# Side-chain swaps in a nanobody against a CN hydrolase domain

The target was a CN hydrolase domain-containing protein from Coriobacteriia. The site was a patch formed by two helical stretches and the loops that follow them, and the binder was a 119-residue nanobody.

Target sequence: MTFVLGLAQCRHPENGGMEAVLEMAEQWCAEASLRGVDILVFPESLMTRYELDKRSFASEAESIDGPFCCGMNALAARYGLWLVYTVNERNDEGNPFNTAVITGSDGVKRGVYRKVHLFDTDFTKESDRMAAGSALFEPIDTPFGRIGLSICYDLRFPEVARFAATHGCHLLINPAAWVDGRLKAEQWRTLLSARAIENEIFVAGLSRVDKGYIGQSAVFGPDGVMLASGNVREELVAARIDLSAIDGVRAAMPVLEHRRPELY

Starting nanobody: QVQLVESGGGLVQAGGSLRLSCGASGTTISLHLMGWYRQASGKQRELVASIAPDGHAYYADSVKGRFTISRDNAKNTVYLQMNSLKPEDTAVYYCKAVRRRGGRASQYWGQGTQVTVSS

This is the structural model for those sequences.
């Protein structure tokens, strides 16, 4: 099974709301589709720039069936792409969720994941503006194998990728807005590679390139080989994925079979 | 057996117009995403315009307002109307077709047609 994964390493439009974001997304969809991409991923905080105006996360929040998701799902259908994108999802009980959506090439939502691990430090507290999800994403069946989702900070928690792997994941997709700083880019790359190696799955991390974020999106194979990487500018980072590599790695080193879950 | 053949290129003065055609054979293009690319000497090939099966057109910023892509499914042909041409539009223009079936993309390129815009 072979397919092409595309990572839209983009920035948020400077002077626009939802309409400008959907116009930008269409540009990425058109270019990716014409380049033969099968699955296109957009980064965390696609709907609004959280770092510029944290209040916008709530003030712009929408239902999962609202205009933003409808617009993105329409792009999936128009361009014949599976899409992974993020949305500020309205929550009747409190702060909005930070939500990833996977939509099929027919425009139908196939999965929804609410970020479980919020990024709380002395300098930023996502939990002031976001509600945490209450369940990890169970991988879904697609024409491209079983796909798992995680979001940004979730990458620091090996339990997330392990959950996906023990539930049959072939490809874990992590949309992110990975903040720049001392060792942050090195940690990003190391964690992506580690999650791929230790679970023997494909792992793709997409980070936006707005000021203060690292870009450097990457795709790692089940043996830790880096299949594609981006730099610090807007670009489509594309990788051809051959799922048969998982079987080869696992036949040689059956890590998941060697687990002793009675001890953990 | 699928072929895309571009025509309509040539030499034109700045400010002039050309219409490129991309005729398809060996497939029906009604379900294809169709695109025009261009490649200037020493540069990478870049997307200029595309038209989806539903008729929605997308344009690169450098040509928006000057170029129009259209499709005639009855003639199995895609057009690029290029108005207000500039010397920087000088390039080989290529037609591309992409169709997805069962989650797989089939991609076909034309051979290209030269457009030269003199100052």
């Amino acid at each position: 099974m072979t397919f092409v994964l595309g990572l839209a390493q983009c920035r948020h439009p400077e002077n626009g709301g939802m309409e400008a974001v959907l116009e930008m997304a269409e540009q990425w969809c058109a270019e990716a589709s014409l380049r033969g991409v099968d699955i296109l991923v957009f980064p965390e905080s696609l709907m609004t720039r959280y770092e510029l105006d944290k209040r916008s996360f709530a003030s712009e929040a929408e239902s999962i069936d609202g205009p933003f998701c409808c617009g993105m799902n329409a792009l999936a259908a128009r361009y014949g792409l599976w899409l992974v994108y993020t949305v500020n999802e309205r929550n009747d009980e409190g702060n909005p969720f930070n939500t990833a959506v996977i939509t099929g090439s027919d425009g139908v939502k196939r999965g929804v994941y609410r970020k479980v691990h919020l990024f709380d430090t002395d300098f930023t507290k996502e939990s002031d503006r976001m509600a945490a999800g209450s369940a990890l994403f169970e991988p879904i069946d697609t024409p491209f194998g079983r796909i798992g989702l995680s979001i940004c900070y979730d990458l620091r928690f090996p339990e997330v990728a392990r959950f996906a792997a023990t539930h049959g994941c072939h490809l874990l997709i992590n949309p992110a807005a990975w903040v720049d700083g001392r060792l942050k880019a090195e940690q990003w790359r190391t964690l992506l590679s580690a999650r791929a190696i230790e679970n023997e799955i494909f792992v793709a991390g997409l980070s936006r390139v707005d000021k203060g974020y690292i870009g450097q999106s990457a795709v790692f194979g089940p043996d830790g080989v880096m299949l594609a990487s981006g730099n610090v500018r807007e670009e489509l980072v594309a990788a051809r994925i051959d799922l048969s590599a998982i079987d080869g790695v696992r036949a040689a080193m059956p890590v998941l079979e060697h687990r002793r879950p009675e001890l953990y | 057996q699928v072929q895309l053949v571009e025509s309509g290129g040539g030499l034109v003065q700045a400010g002039g117009s050309l219409r490129l055609s991309c005729g398809a054979s060996g497939t029906t293009i009604s379900l294809h995403l169709m695109g025009w690319y261009r490649q200037a000497s020493g540069k990478q090939r870049e997307l200029v315009a595309s038209i989806a099966p539903d008729g929605h057109a997308y344009y690169a910023d450098s040509v928006k307002g000057r170029f129009t892509i259209s499709r005639d499914n009855a003639k199995n042909t895609v057009y690029l109307q290029m108005n207000s041409l500039k010397p920087e539009d000088t390039a080989v223009y290529y037609c591309k077709a992409v169709r997805r079936r069962g989650g797989r993309a089939s991609q076909y390129w034309g051979q290209g047609t030269q457009v030269t815009v003199s100052s």

Numbering runs sequentially along each chain, not by an antibody scheme. Every structure and binding effect here was computed, not measured.

In the starting model, the binder's L33, Y37, L47 and V98 gathered around target L34. CDR2 met target E26 and R78, while CDR3 hydrogen-bonded to backbone near the helix ends. Each swap was made on the best design up to that point, the parent sequence.

## Design 1: I29V

I29V, in CDR1, was predicted to be favorable for binding. The swap removed one carbon while keeping a branched, hydrophobic side chain. Neither isoleucine nor valine stayed in contact with the target, so the contacts did not explain the gain. This design became the parent sequence.

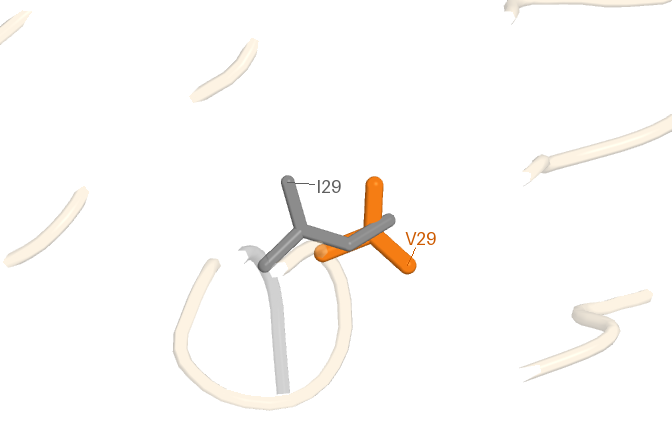
The I29V swap, with the old side chain gray and the new one orange; target residues, blue in the close-ups, are too distant to appear here. Throughout, dashed lines are the polar contacts of just the one model drawn; the text goes by what most predictions agree on, which may be fewer bonds.

## Design 2: H56W

H56W, in CDR2, was flagged as probably far looser in predicted binding than the parent sequence. Histidine had hydrogen-bonded to target E26 and R78 and rested against that arginine. With tryptophan, the nanobody docked differently, placing the new ring against target V4, R35, A238, A239 and R240, with a hydrogen bond to the R35 backbone. The bulkier indole, which lacks histidine's acceptor nitrogen, presumably could not maintain the original polar arrangement. H56 was kept.

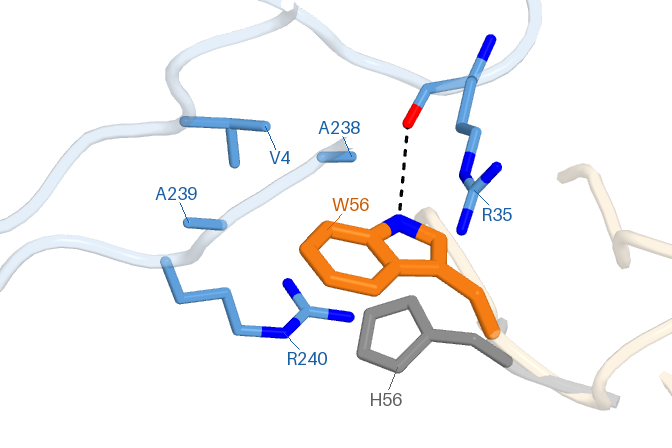
H56W, with the old binder superposed on the new pose, beside target V4, R35 and A238 to R240.

## Design 3: L33V

The L33V variant, altered in CDR1, was predicted to bind the target about as well as the parent sequence. Leucine had touched target S33, L34 and Y79. The shorter valine still reached L34 and Y79, though binder Y58 also lost a contact with target E26. Keeping the hydrophobic partners was apparently enough. With nothing gained, leucine stayed.

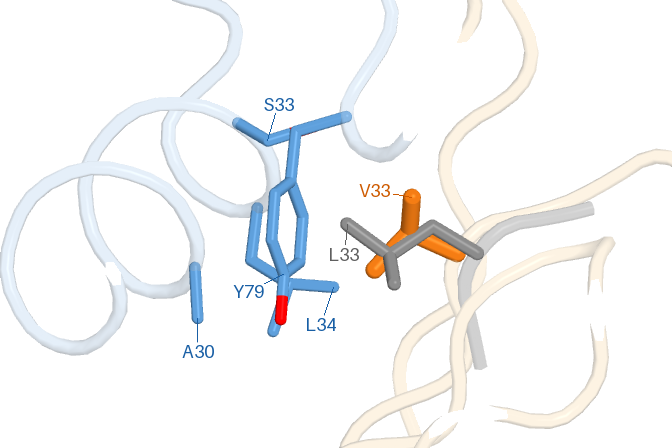
L33V beside target A30, S33, L34 and Y79.

## Design 4: V98G

With V98G in CDR3, the computed affinity sank far below that of the parent sequence. Valine had leaned on target L34, which glycine hardly reached, and binder R100 lost its hydrogen bond to the target's S33 backbone and its packing against G80. New contacts from binder Y37 to target E31 and from binder Q107 to target R35 did not compensate. Glycine probably both uncovered the leucine and loosened the loop. The swap was dropped.

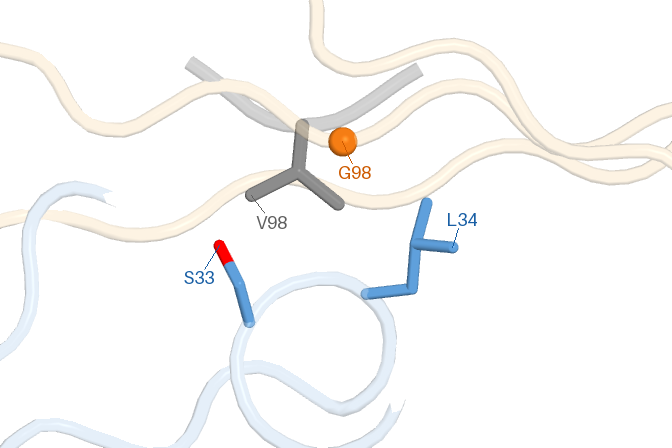
V98G next to target S33 and L34.

## Design 5: R100Y

On this prediction, R100Y in CDR3 would make binding much weaker. Arginine had hydrogen-bonded to the backbone of target S33, V37 and G80, as well as to the S33 side chain. The tyrosine variant could not be docked reliably. A rigid ring with one hydroxyl seemed a poor substitute for a guanidinium group that donates hydrogen bonds in several directions, and R100 remained.

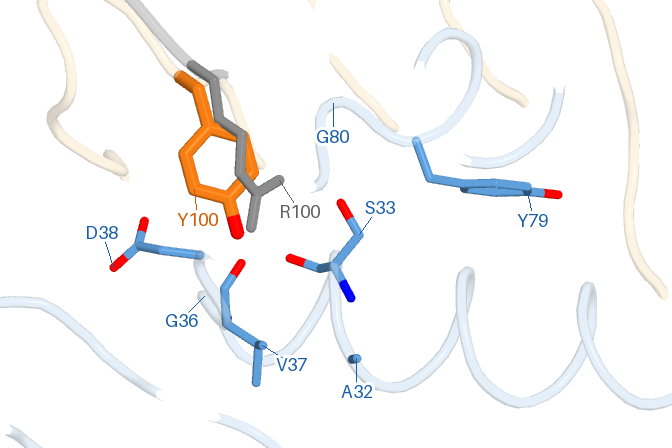
R100Y overlaid on the parent's pose, near target S33, V37, D38 and G80.

## Design 6: S50F

The S50F variant, changed in CDR2, was expected to bind far less strongly. Serine had only grazed target A30 and L34, and with phenylalanine no convincing complex emerged. A lightly contacting residue does not always have room to grow, and here the ring probably crowded the target helix. Serine was retained.

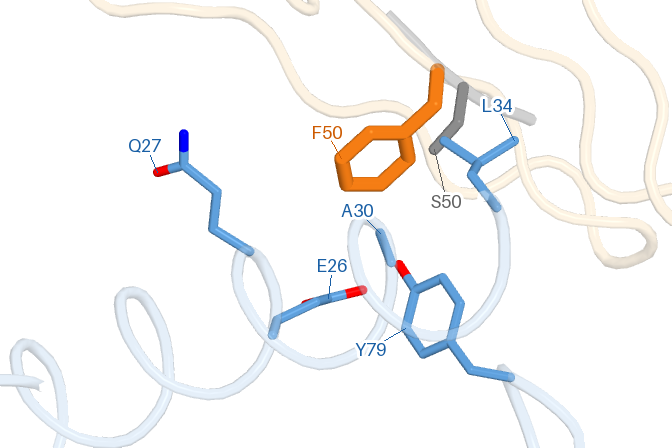
S50F with target E26, Q27, A30, L34 and Y79.

## Design 7: Y58R

Y58R, in CDR2, was predicted to be strongly unfavorable for binding. Tyrosine had lain along target E26, Q27 and A30, whereas the arginine variant had no dependable placement. Despite the acidic residues on that helix, a long, charged side chain apparently fitted poorly, though there were no new contacts to show why. The parent sequence stood.

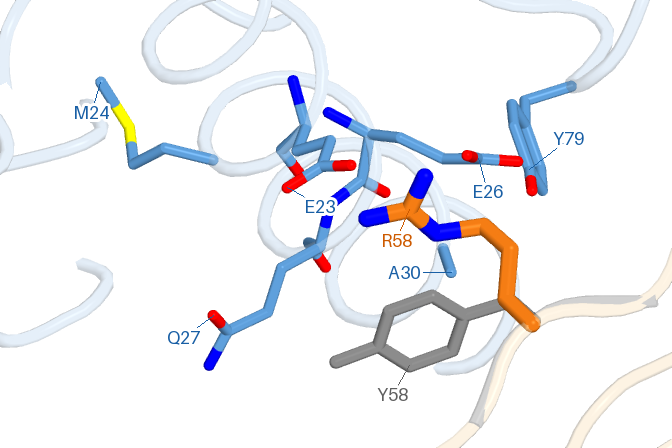
Y58R placed on the parent's pose, alongside target E23, E26, Q27 and A30.

## Design 8: G35D

G35D, in CDR1, was flagged as probably much looser in modelled binding than the parent sequence. Glycine had just brushed target L34, and aspartate left the nanobody's position uncertain. There may have been little room for a side chain, and burying a carboxylate beside leucine would add a further cost. Glycine stayed.

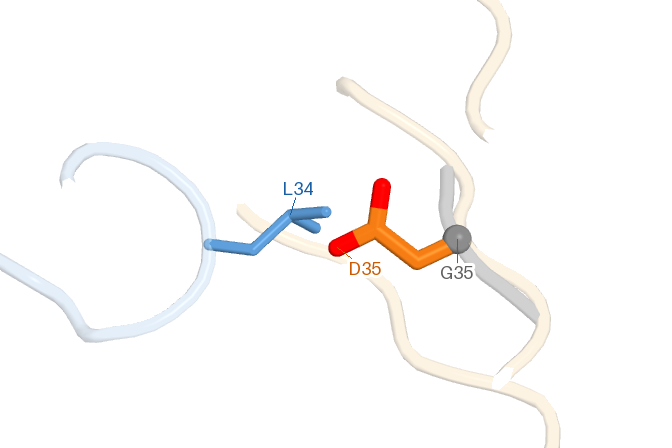
G35D superposed on the parent's pose, beside target L34.

## Design 9: R100K

The R100K variant was predicted to bind the target worse. At this CDR3 position, lysine preserved the hydrogen bonds to the backbone of target V37 and G80, but lost arginine's bonds to S33 and its packing against S33 and G80. The penalty was smaller than with tyrosine, suggesting that a flexible cation did part of the job and the broad guanidinium group the rest. Arginine was kept.

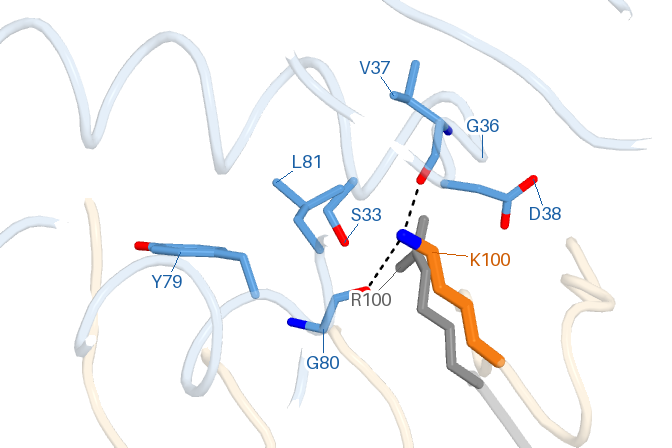
R100K among target S33, V37, D38 and G80.

## Design 10: Y58T

With Y58T in CDR2, the predicted affinity rose above that of the parent sequence. Threonine touched only target E26, giving up tyrosine's contacts with Q27 and A30, and binder L47 also lost contact with target A30. The gains lay elsewhere: the backbone of binder Y59 hydrogen-bonded to target Q27, framework K64 formed a salt bridge with target E23, and binder D54 packed against target R78.

A short side chain may have let this face of the nanobody settle against the helix in a way that neither tyrosine nor arginine allowed. The design, now carrying I29V and Y58T, became the parent sequence.

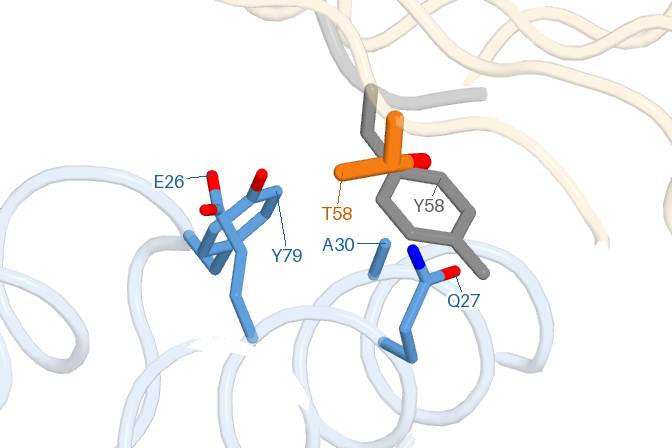
Y58T beside target E26, Q27, A30 and Y79.

## Design 11: A105R

By this prediction, A105R in CDR3 would leave binding essentially unchanged. Alanine had scarcely reached target G36. Arginine rested against it, hydrogen-bonded to its backbone and formed a salt bridge with target D38. The cost of desolvating and ordering a long side chain may have cancelled what those contacts offered. The swap was not carried forward.

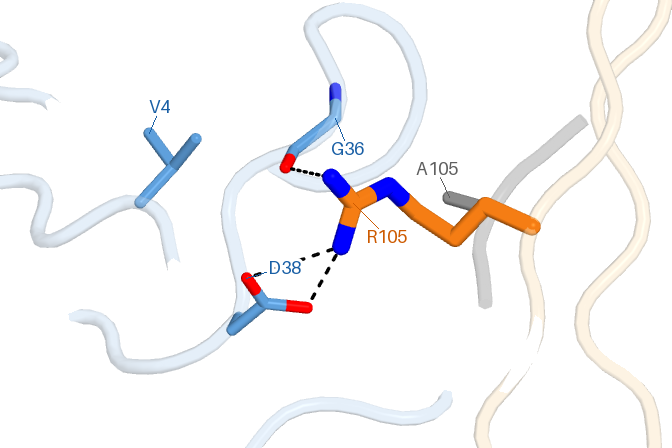
A105R with target V4, G36 and D38.

## Design 12: G35L

The G35L variant was expected to bind far less strongly. The CDR1 glycine had sat at the edge of contact with target L34, and leucine produced no trustworthy docking. Since a hydrophobic replacement fared badly, as the charged one had, lack of space or a backbone need for glycine seemed likelier than charge alone. G35 remained.

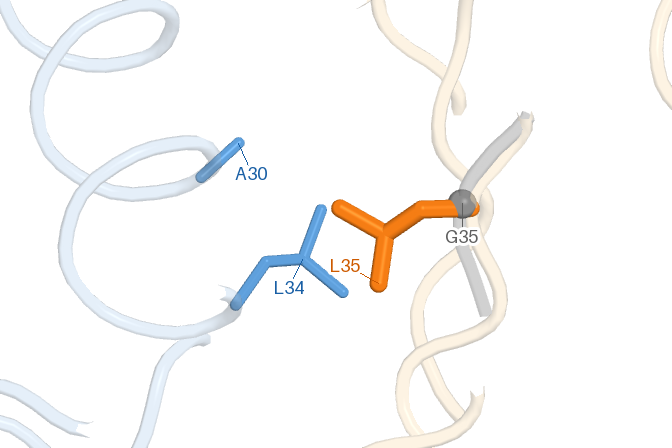
G35L overlaid on the parent's pose, near target A30 and L34.

## Design 13: A52W

A52W, in CDR2, was computed to be highly unfavorable for binding. Alanine had sat against target R78, which the binder's D54 and H56 also engaged. With tryptophan, the complex was poorly defined, probably because the indole could not fit where a methyl group had. Alanine was retained.

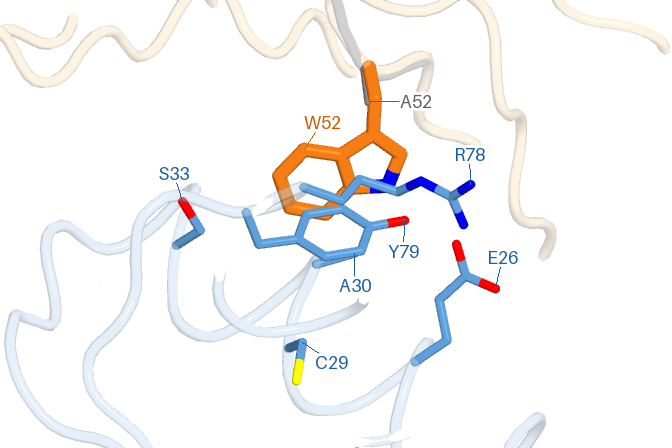
A52W set on the parent's pose, among target E26, A30, R78 and Y79.

## Design 14: L33F

L33F, in CDR1, was flagged as probably looser in predicted binding than the parent sequence. Phenylalanine kept leucine's contacts with target S33, L34 and Y79 and also reached R78. However, binder A52 and D54 no longer packed against that arginine, and binder R100 lost its bond to the target's S33 backbone. The ring seemed to gain its contact at its neighbors' expense, in a space that had accepted the smaller valine. Leucine stayed.

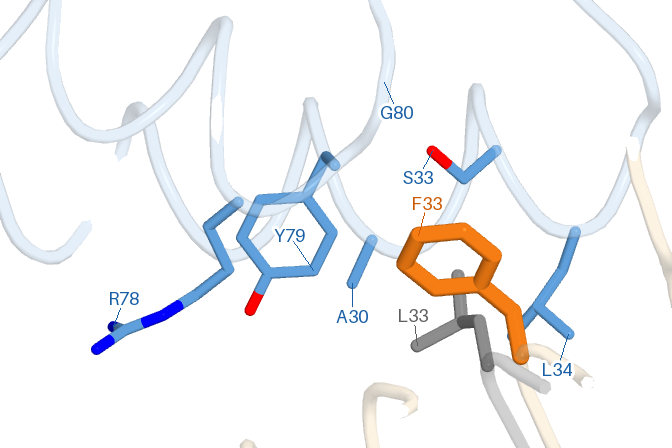
L33F beside target S33, L34, R78 and Y79.

## Design 15: V98I

The V98I variant, altered in CDR3, was predicted to bind the target about as well as the parent sequence. Isoleucine maintained valine's contact with target L34 and added one with S33. Taken with the glycine result, this suggested that covering the leucine mattered and that extra reach added little. Valine was kept.

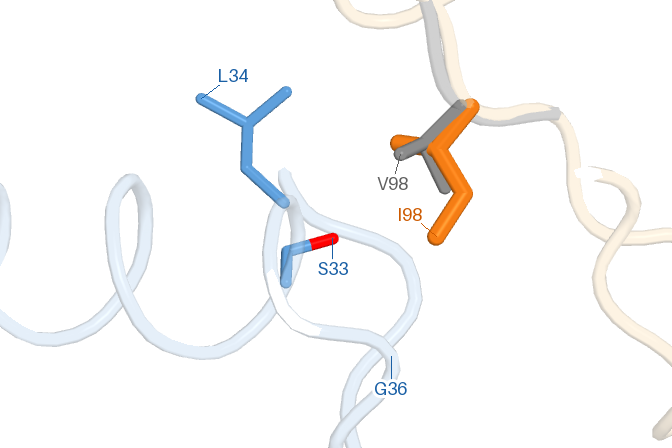
V98I next to target S33, L34 and G36.

## The resulting nanobody

The best overall was design 10, carrying I29V and Y58T. Its predicted binding was far better than that of the starting nanobody, and its interface was modelled with confidence.

Final sequence: QVQLVESGGGLVQAGGSLRLSCGASGTTVSLHLMGWYRQASGKQRELVASIAPDGHATYADSVKGRFTISRDNAKNTVYLQMNSLKPEDTAVYYCKAVRRRGGRASQYWGQGTQVTVSS

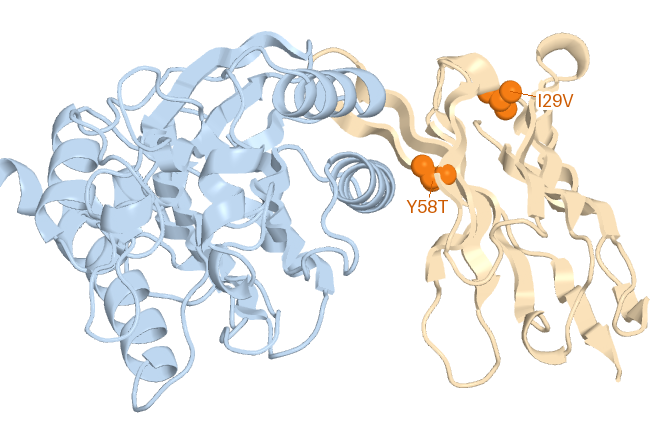
The whole final complex, with the target pale blue, the binder pale orange and the side chains changed by I29V and Y58T as orange spheres.

## What this target wants from a binder

The predictions favored a close hydrophobic fit around target L34, supplied by binder Y37 and L47 and by medium-sized aliphatic residues: leucine or valine at 33, and valine or isoleucine at 98. Around that core, they favored arginine at binder position 100 for the target's backbone near S33 and V37, and histidine at 56 for target E26 and R78. Binder D54 paired with target R78 and binder K96 bonded to the L34 backbone, though neither was varied.

Threonine was preferred at binder position 58, where it came with new contacts from nearby residues to target E23 and Q27. Valine was preferred at 29, for reasons the contacts did not reveal.

The predictions argued against replacing binder G35, putting large aromatic rings at 33, 50, 52 or 56, placing arginine at 58, or stripping the side chain from 98. An added salt bridge from position 105 brought no clear benefit. Overall, they favored compact side chains facing the target helix, with the surrounding hydrogen bonds left intact.